Reading the mutations of a nanobody against a SpoVG family protein

The target is a bacterial SpoVG family protein: MDTVSEIQIIPVKPKDGLIAFASFVINGKVYVGNVAVYTRPADHSIRLVYPQKTLPNGKSIHCVHPITRELGEAIEQAVFQRYKQVIPDELS

The starting binder is a nanobody of 115 residues: QVQLQESGGGLVQAGGSLRLSCAVSGIIVEFNMMYWYRQAPGKQRELVAIIASGDLTYYADSAKGRFTISRDNTKNTVYLQMDNLKPEDTAVYYCNAQSFLKHYWGQGTQVTVSS

Predicted complex (target, then binder):
Amino acid sequence: MDTVSEIQIIPVKPKDGLIAFASFVINGKVYVGNVAVYTRPADHSIRLVYPQKTLPNGKSIHCVHPITRELGEAIEQAVFQRYKQVIPDELS
Amino acid sequence: QVQLQESGGGLVQAGGSLRLSCAVSGIIVEFNMMYWYRQAPGKQRELVAIIASGDLTYYADSAKGRFTISRDNTKNTVYLQMDNLKPEDTAVYYCNAQSFLKHYWGQGTQVTVSS
Repeated sequence: MDTVSEIQIIPVKPKDGLIAFASFVINGKVYVGNVAVYTRPADHSIRLVYPQKTLPNGKSIHCVHPITRELGEAIEQAVFQRYKQVIPDELS
Repeated sequence: QVQLQESGGGLVQAGGSLRLSCAVSGIIVEFNMMYWYRQAPGKQRELVAIIASGDLTYYADSAKGRFTISRDNTKNTVYLQMDNLKPEDTAVYYCNAQSFLKHYWGQGTQVTVSS
């Protein structure tokens, strides 16, 4: 079973859907930082934009991202739970 | 070890411009979240700007339209271009880097905007 831990949220004033930046650890062993957190308007959930590098030709590629739907959804759920714990103190 | 050193602060007249620099060692600026914060006397430290991967940027309302965060990956340096400065921008400006689970702070550079 994959784990998502050490979740840090930097909430921002919502703007064009952007609500926070996040970082976390996968399976106690892989750190992922530089993740942007957006609202997903259709279903009261979030969308994650994983770290990217812009290549000299203008194309962007992801530096790290989940390759299974199961892990991607687990990360979204964990990040959103942590975000909800943080926002009453930061945004109220 | 990680070190952040801000420079470029000073005294400037209202309407003027300054460019702050944050020289970073021990962390690769291109791959990490970088921040500018400021703290005026008697106030809480407040976020000014963020630069994230893919050059995604965020600005606090107080900075939007006047300040620009950027980075030079070959010099491992982050900049804050501040234009149309106002007396209310007077503060100590801090660079901050996130690496793994920790945030690292510089010692700050004073910006004073006179009328």

The site consists of target strands and their neighboring loops. In the starting complex, binder CDR1 and CDR2 gather around target Phe21 and Asn34, with CDR2 also reaching Val12, Lys13, Pro51 and Gln52. Binder CDR3 meets target Glu6, Gln8, Ser23 and Tyr31. Numbering runs sequentially along each chain and follows no antibody scheme.

All structures and binding effects here are computed, and none is measured. Each mutant is built on, and compared with, the best design so far, called the reference.

1. Arginine goes in place of binder Ser99, a CDR3 residue that only grazes target Tyr31. The prediction is a probable wash, and the starting design remains the reference. Arg99 finds no lasting partner, and binder Ser53 stops packing against target Gln52. The long, charged side chain presumably has little to gain or disturb here.

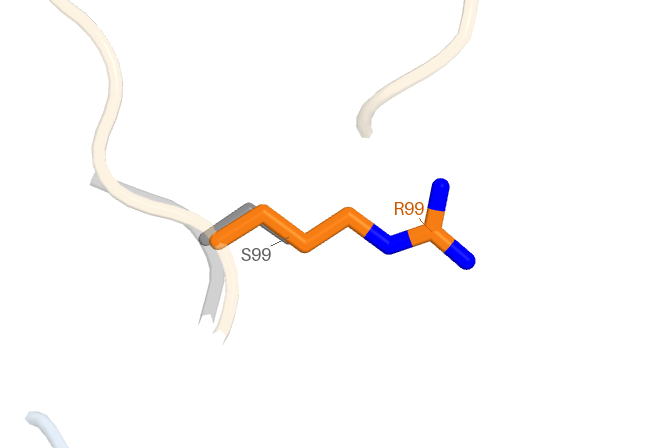
Arginine in place of binder Ser99, with the old side chain gray and the new one orange; target residues, blue in the close-ups, are too distant to appear here. Dashes in these pictures mark polar contacts in a single prediction; the text goes by what most predictions agree on, which may be fewer bonds.

2. Isoleucine goes in place of both binder Met33 (CDR1) and Leu101 (CDR3). Met33 packs against target Phe21 and Asn34, while Leu101 packs against target Glu6 and Tyr31 and hydrogen-bonds through its backbone to Gln8. The pair is predicted to reduce affinity and is dropped. The complex cannot be modelled reliably. Isoleucine is hydrophobic too, but branches next to the backbone and may fit either spot poorly.

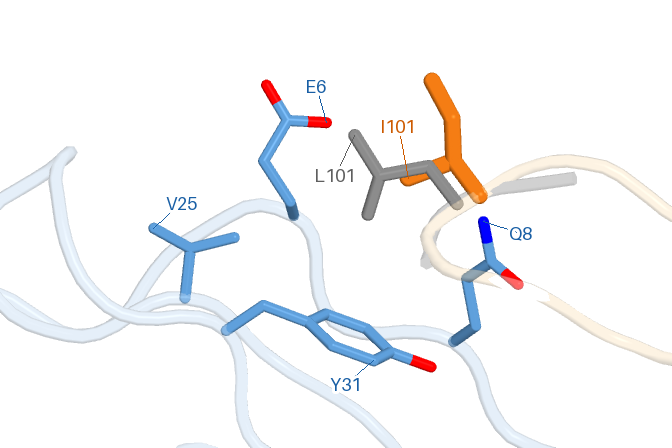
Isoleucine in place of binder Leu101, with target Glu6, Gln8, Val25 and Tyr31.

3. Glutamate goes in place of binder Ala52, which rests on target Phe21 from CDR2. The mutant is expected to hold the target more loosely than the reference does, and is set aside. No dependable pose emerges. A larger, charged group probably sits badly against an aromatic ring, where it would have to shed water without compensation.

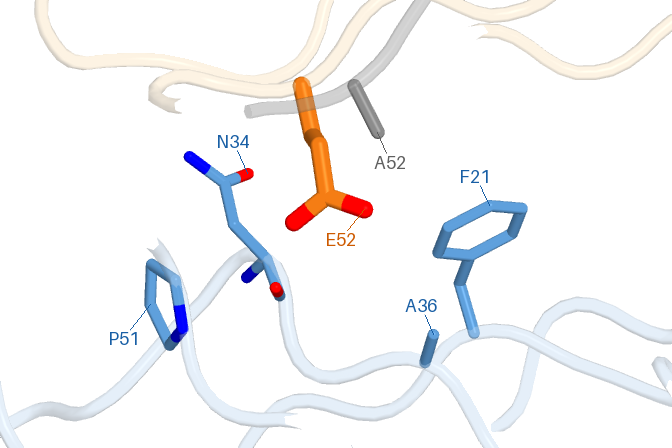
Glutamate in place of binder Ala52, with target Phe21, Asn34, Ala36 and Pro51.

4. Glycine goes in place of the same binder Ala52, the neighbor of target Phe21, and phenylalanine in place of CDR2 Tyr59, which has no stable target contact. Against the reference, predicted binding is worse, so neither is kept. The binder's placement is uncertain. Together with the glutamate result, this suggests that position 52 suits a small nonpolar side chain, although Phe59 could also be responsible.

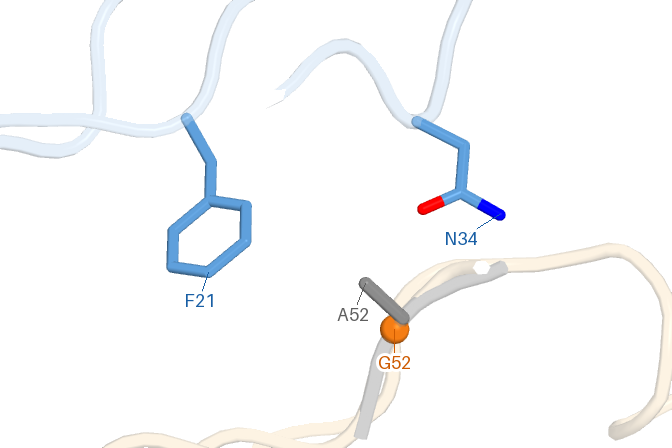
Glycine in place of binder Ala52, with target Phe21 and Asn34.

5. Phenylalanine goes in place of binder Ser53, and serine in place of Tyr59, both in CDR2. Ser53 packs against target Asn34, Pro51 and Gln52, with hydrogen bonds from its backbone to Asn34 and to the backbone of Gln52. Tyr59 has no steady partner. The computed effect is to strengthen binding, and this mutant becomes the reference. Phe53 keeps the packing and the Asn34 bond, gives up the Gln52 bond and reaches target Cys63, while Ser59 brushes target Lys15. Binder Tyr58 gains packing on target Phe21, binder His103 bonds to target Gln8, and binder Lys64 no longer lies near the like charge of target Lys15. The salt bridge from binder Glu30 to target Lys53 is lost, as is the backbone bond from binder Gly54 to target Gln52. The ring's wider packing plausibly outweighs these losses, but the two mutations share the credit.

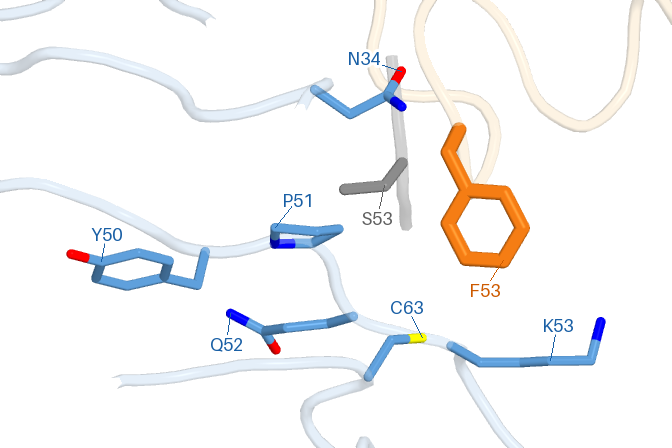
Phenylalanine in place of binder Ser53, with target Asn34, Tyr50, Pro51, Gln52, Lys53 and Cys63.

6. Tryptophan goes in place of binder Tyr35 (CDR1), which packs against target Ile10. Histidine goes in place of binder Phe100 (CDR3), which lies against target Tyr31 and hydrogen-bonds to it through the backbone. Introducing the pair sharply decreases predicted affinity, and the reference stands. There is no trustworthy pose to inspect. Tryptophan may crowd Ile10, though the histidine cannot be cleared.

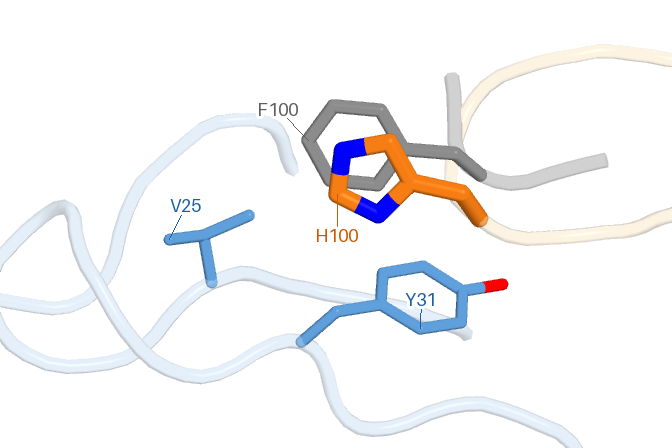
Histidine in place of binder Phe100, with target Val25 and Tyr31.

7. Tryptophan goes in place of binder Phe53, which sits among target Asn34, Pro51, Gln52 and Cys63. Proline goes in place of binder Tyr58, which packs against target Val12 and Phe21 and bonds to the backbone of Lys13. The prediction is a probable large impairment, and both are discarded. The model settles on no clear arrangement. The double ring may be too big for its niche, or proline may distort CDR2.

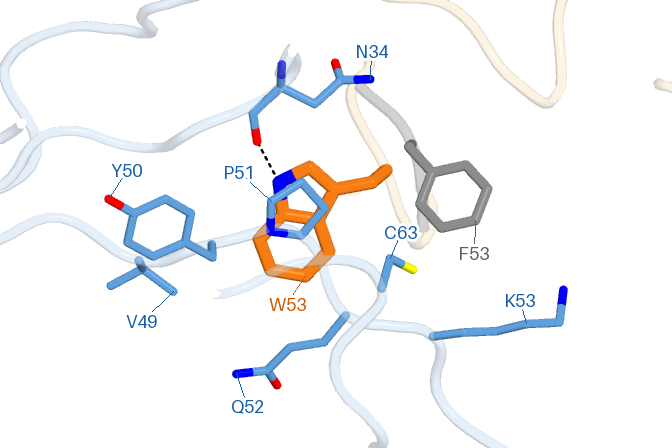
Tryptophan in place of binder Phe53, with target Asn34, Val49 through Lys53, and Cys63.

8. Tryptophan goes in place of binder Thr57, a CDR2 residue without a persistent target contact. This mutation is computed to be strongly affinity-reducing and is not retained. With no reliable pose and no old contact to lose, the contacts offer no explanation. The bulk may upset CDR2 as it is arranged in this reference.

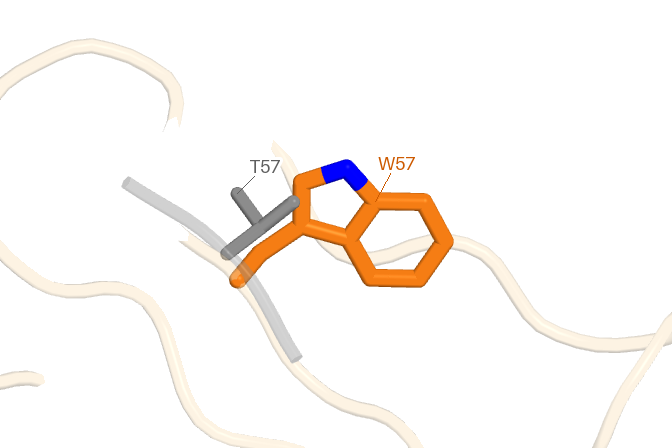
Tryptophan in place of binder Thr57, with no target residue near enough to be shown.

9. Glycine goes in place of binder Phe100, whose ring and backbone both engage target Tyr31. The mutant is expected to hold on about as tightly as the reference, which stays unchanged. Gly100 loses the packing but preserves the backbone hydrogen bond. The ring apparently contributes little overall, however useful an aromatic contact may look.

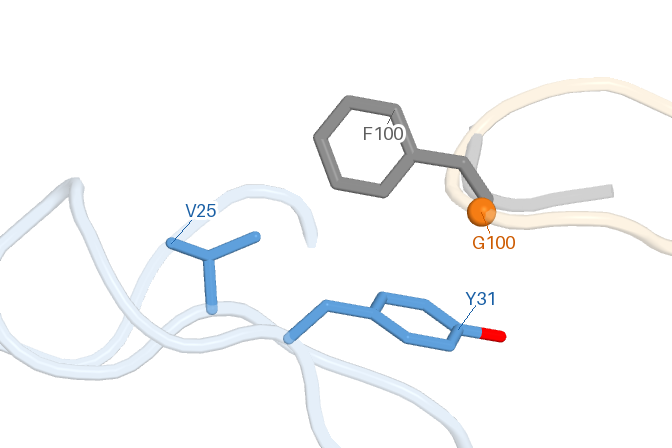
Glycine in place of binder Phe100, with target Val25 and Tyr31.

10. Histidine goes in place of binder Phe53, which packs against target Asn34, Pro51, Gln52 and Cys63. Lysine goes in place of binder Gln98, a CDR3 residue hydrogen-bonded to target Gln8 and Ser23. Predicted binding is far worse than for the reference, and the mutant is dropped. Its pose is unresolved. Histidine offers a smaller, more polar ring, and lysine cannot accept hydrogen bonds as glutamine does, so either could be at fault.

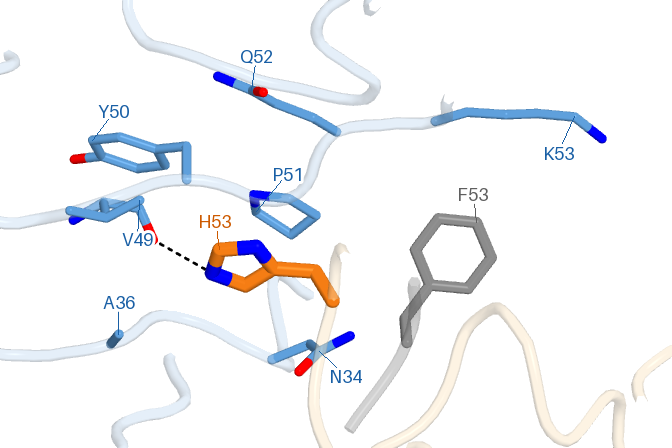
Histidine in place of binder Phe53, with target Asn34, Ala36 and Val49 through Lys53.

11. Leucine goes in place of binder Phe31 in CDR1, whose backbone hydrogen-bonds to target Asn34. The modelled effect is to leave binding essentially as it is, so Phe31 stays. Leu31 makes the same bond, while binder Gln98 lets go of target Gln8. A contact made through the backbone probably leaves some freedom in the side chain.

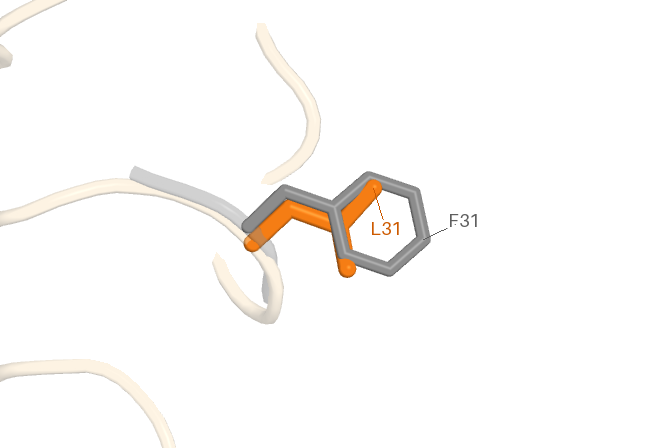
Leucine in place of binder Phe31, with no target residue within drawing distance.

12. Glycine goes in place of binder Tyr58, which covers target Val12 and Phe21 and hydrogen-bonds to the backbone of Lys13. Introducing it greatly increases predicted affinity, making this the new reference. Gly58 only skims Val12 and Phe21, and binder Met33 leaves Phe21. However, binder Leu47 (framework) and Ile50 (CDR2) now pack against target Ile10, and binder Leu56 against target Leu18. The tyrosine may have been propping the surfaces apart, so that removing it lets other hydrophobic side chains settle in.

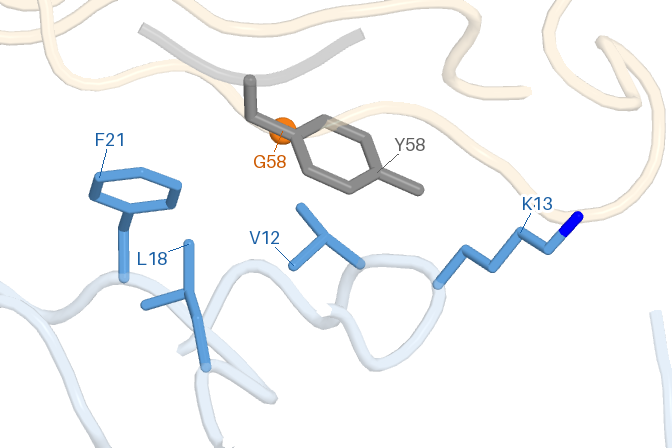
Glycine in place of binder Tyr58, with target Val12, Lys13, Leu18 and Phe21.

13. Isoleucine goes in place of binder Ser59, which now shares a backbone-to-backbone hydrogen bond with target Lys13. Threonine goes in place of binder Leu101, which packs against target Glu6, Val25 and Tyr31 and bonds through its backbone to Gln8. A large impairment is the probable result, and neither mutation is carried forward. No convincing complex is modelled. Threonine may cover the Val25 and Tyr31 patch poorly, or isoleucine may hinder the close approach to Lys13.

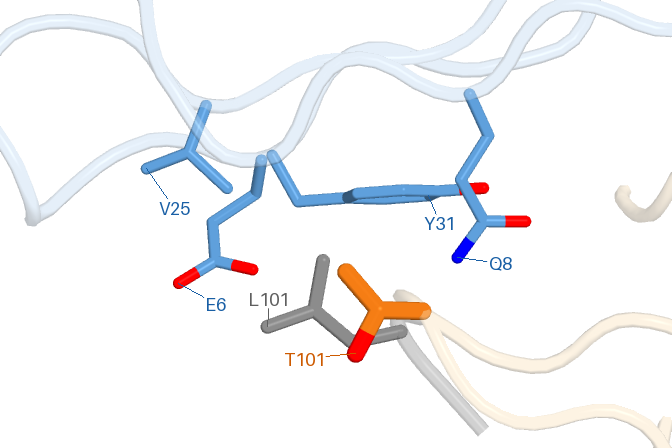
Threonine in place of binder Leu101, with target Glu6, Gln8, Val25 and Tyr31.

14. Asparagine goes in place of binder Gly58, in light contact with target Val12 and Phe21, and arginine in place of binder Phe100, which packs against and bonds to target Tyr31. The pair is predicted to be strongly affinity-reducing, so the reference holds. The binding pose is in doubt. A side chain at 58 may bring back the crowding, though the new charge at 100 could also matter.

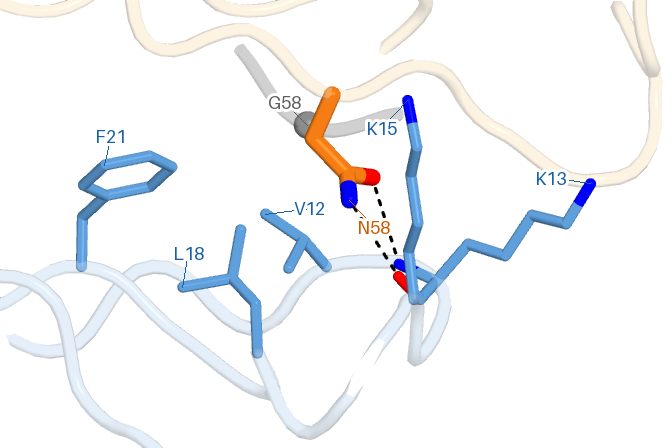
Asparagine in place of binder Gly58, with target Val12, Lys13, Lys15, Leu18 and Phe21.

15. Tryptophan goes in place of binder Thr57, which now grazes target Leu18 and Phe21, and glycine in place of binder Phe100, the partner of target Tyr31. The mutant is expected to hold the target more tightly than the reference does, and replaces it. The Trp57 backbone bonds to target Lys15, while Gly100 is left just brushing Tyr31. Binder Ala52 gains packing on target Asn34, and binder Phe53 on target Pro51. In CDR3, binder Gln98 loses its bond to target Ser23, and binder Leu101 and His103 lose theirs to target Gln8. On the earlier reference, Trp57 alone was predicted to be very harmful and Gly100 alone neutral. Gly58 may have made room for the tryptophan, but neither mutation is tested alone in this background.

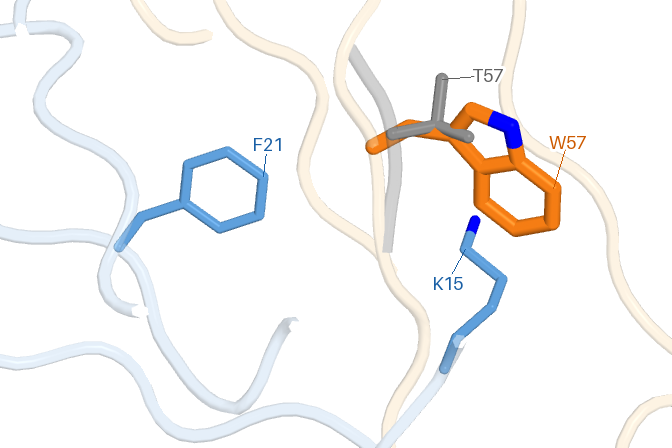
Tryptophan in place of binder Thr57, with target Lys15 and Phe21.

16. Tyrosine goes in place of binder Phe53, which packs against target Asn34, Pro51, Gln52, Lys53 and Cys63 and bonds through its backbone to Asn34. Predicted binding is equivalent to that of the reference, and Phe53 is retained. Tyr53 keeps these contacts except for Pro51. Its hydroxyl finds no hydrogen-bond partner on the target, so the shared six-membered ring seems to do the work.

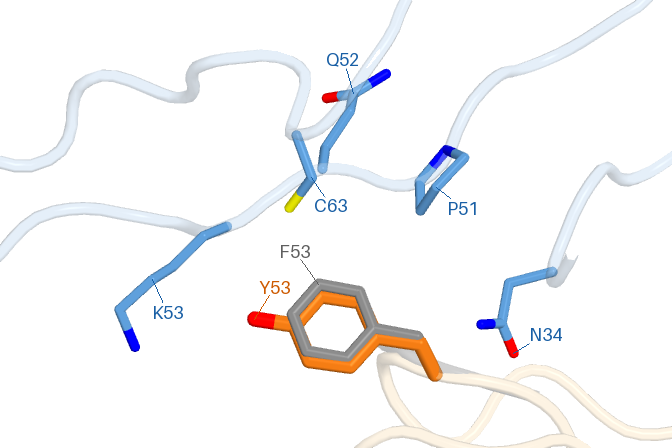
Tyrosine in place of binder Phe53, with target Asn34, Pro51, Gln52, Lys53 and Cys63.

17. Phenylalanine goes in place of binder Gln98, now hydrogen-bonded to target Gln8 and Tyr31. The computed effect is to weaken binding greatly, so Gln98 stays. Phe98 packs against the same residues without bonding to them, and binder Ala52 loses its packing on target Asn34. The ring probably covers polar groups while leaving them unsatisfied.

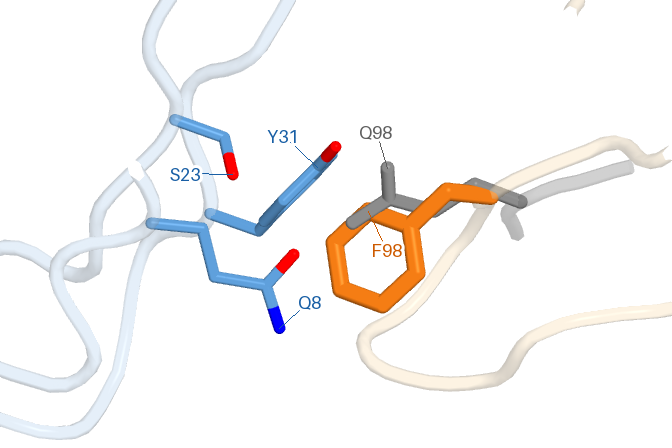
Phenylalanine in place of binder Gln98, with target Gln8, Ser23 and Tyr31.

The best design is mutant 15, which differs from the start by Phe53, Trp57, Gly58, Ser59 and Gly100. It is predicted to bind far better than the starting nanobody, with moderate confidence in the modelled interface.

Its sequence is: QVQLQESGGGLVQAGGSLRLSCAVSGIIVEFNMMYWYRQAPGKQRELVAIIAFGDLWGSADSAKGRFTISRDNTKNTVYLQMDNLKPEDTAVYYCNAQSGLKHYWGQGTQVTVSS

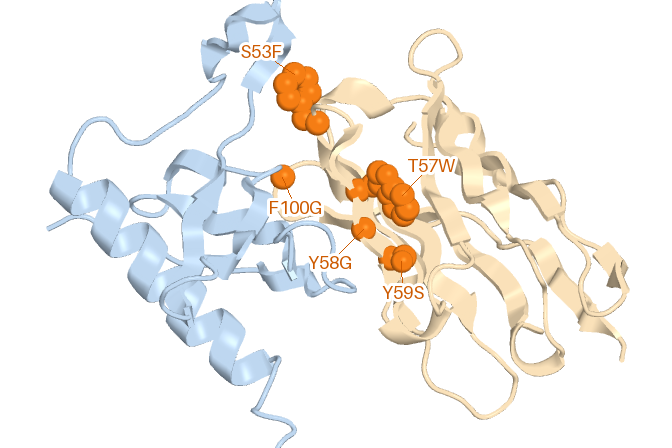
The whole final complex, with the target pale blue, the binder pale orange and the side chains that differ from the start as orange spheres.

For this target, the predictions favor close hydrophobic packing on Ile10 and Phe21, supplied by binder Tyr35, Leu47, Ile50, Ala52 and Leu56. That fit appears to need a small nonpolar residue at binder position 52 and, most clearly, glycine at 58. Phenylalanine or tyrosine at binder 53 suits the niche formed by target Asn34, Gln52, Lys53 and Cys63. Binder backbone at 31 and 53 bonds to target Asn34, and at 57 and 59 to target Lys15 and Lys13, while binder Glu30 again pairs with target Lys53. In CDR3, the predictions favor a hydrogen-bonding glutamine at 98 for target Gln8 and Tyr31, and keeping Leu101 against target Glu6, Val25 and Tyr31. Binder position 100 can do without its ring.

The predictions argue against glutamate at binder 52, phenylalanine at 98, and tryptophan at 57 in the setting that still has Tyr58. Tryptophan or histidine at 53, proline or asparagine at 58, and isoleucine or threonine at 101 also warrant caution, although each appears only alongside another mutation.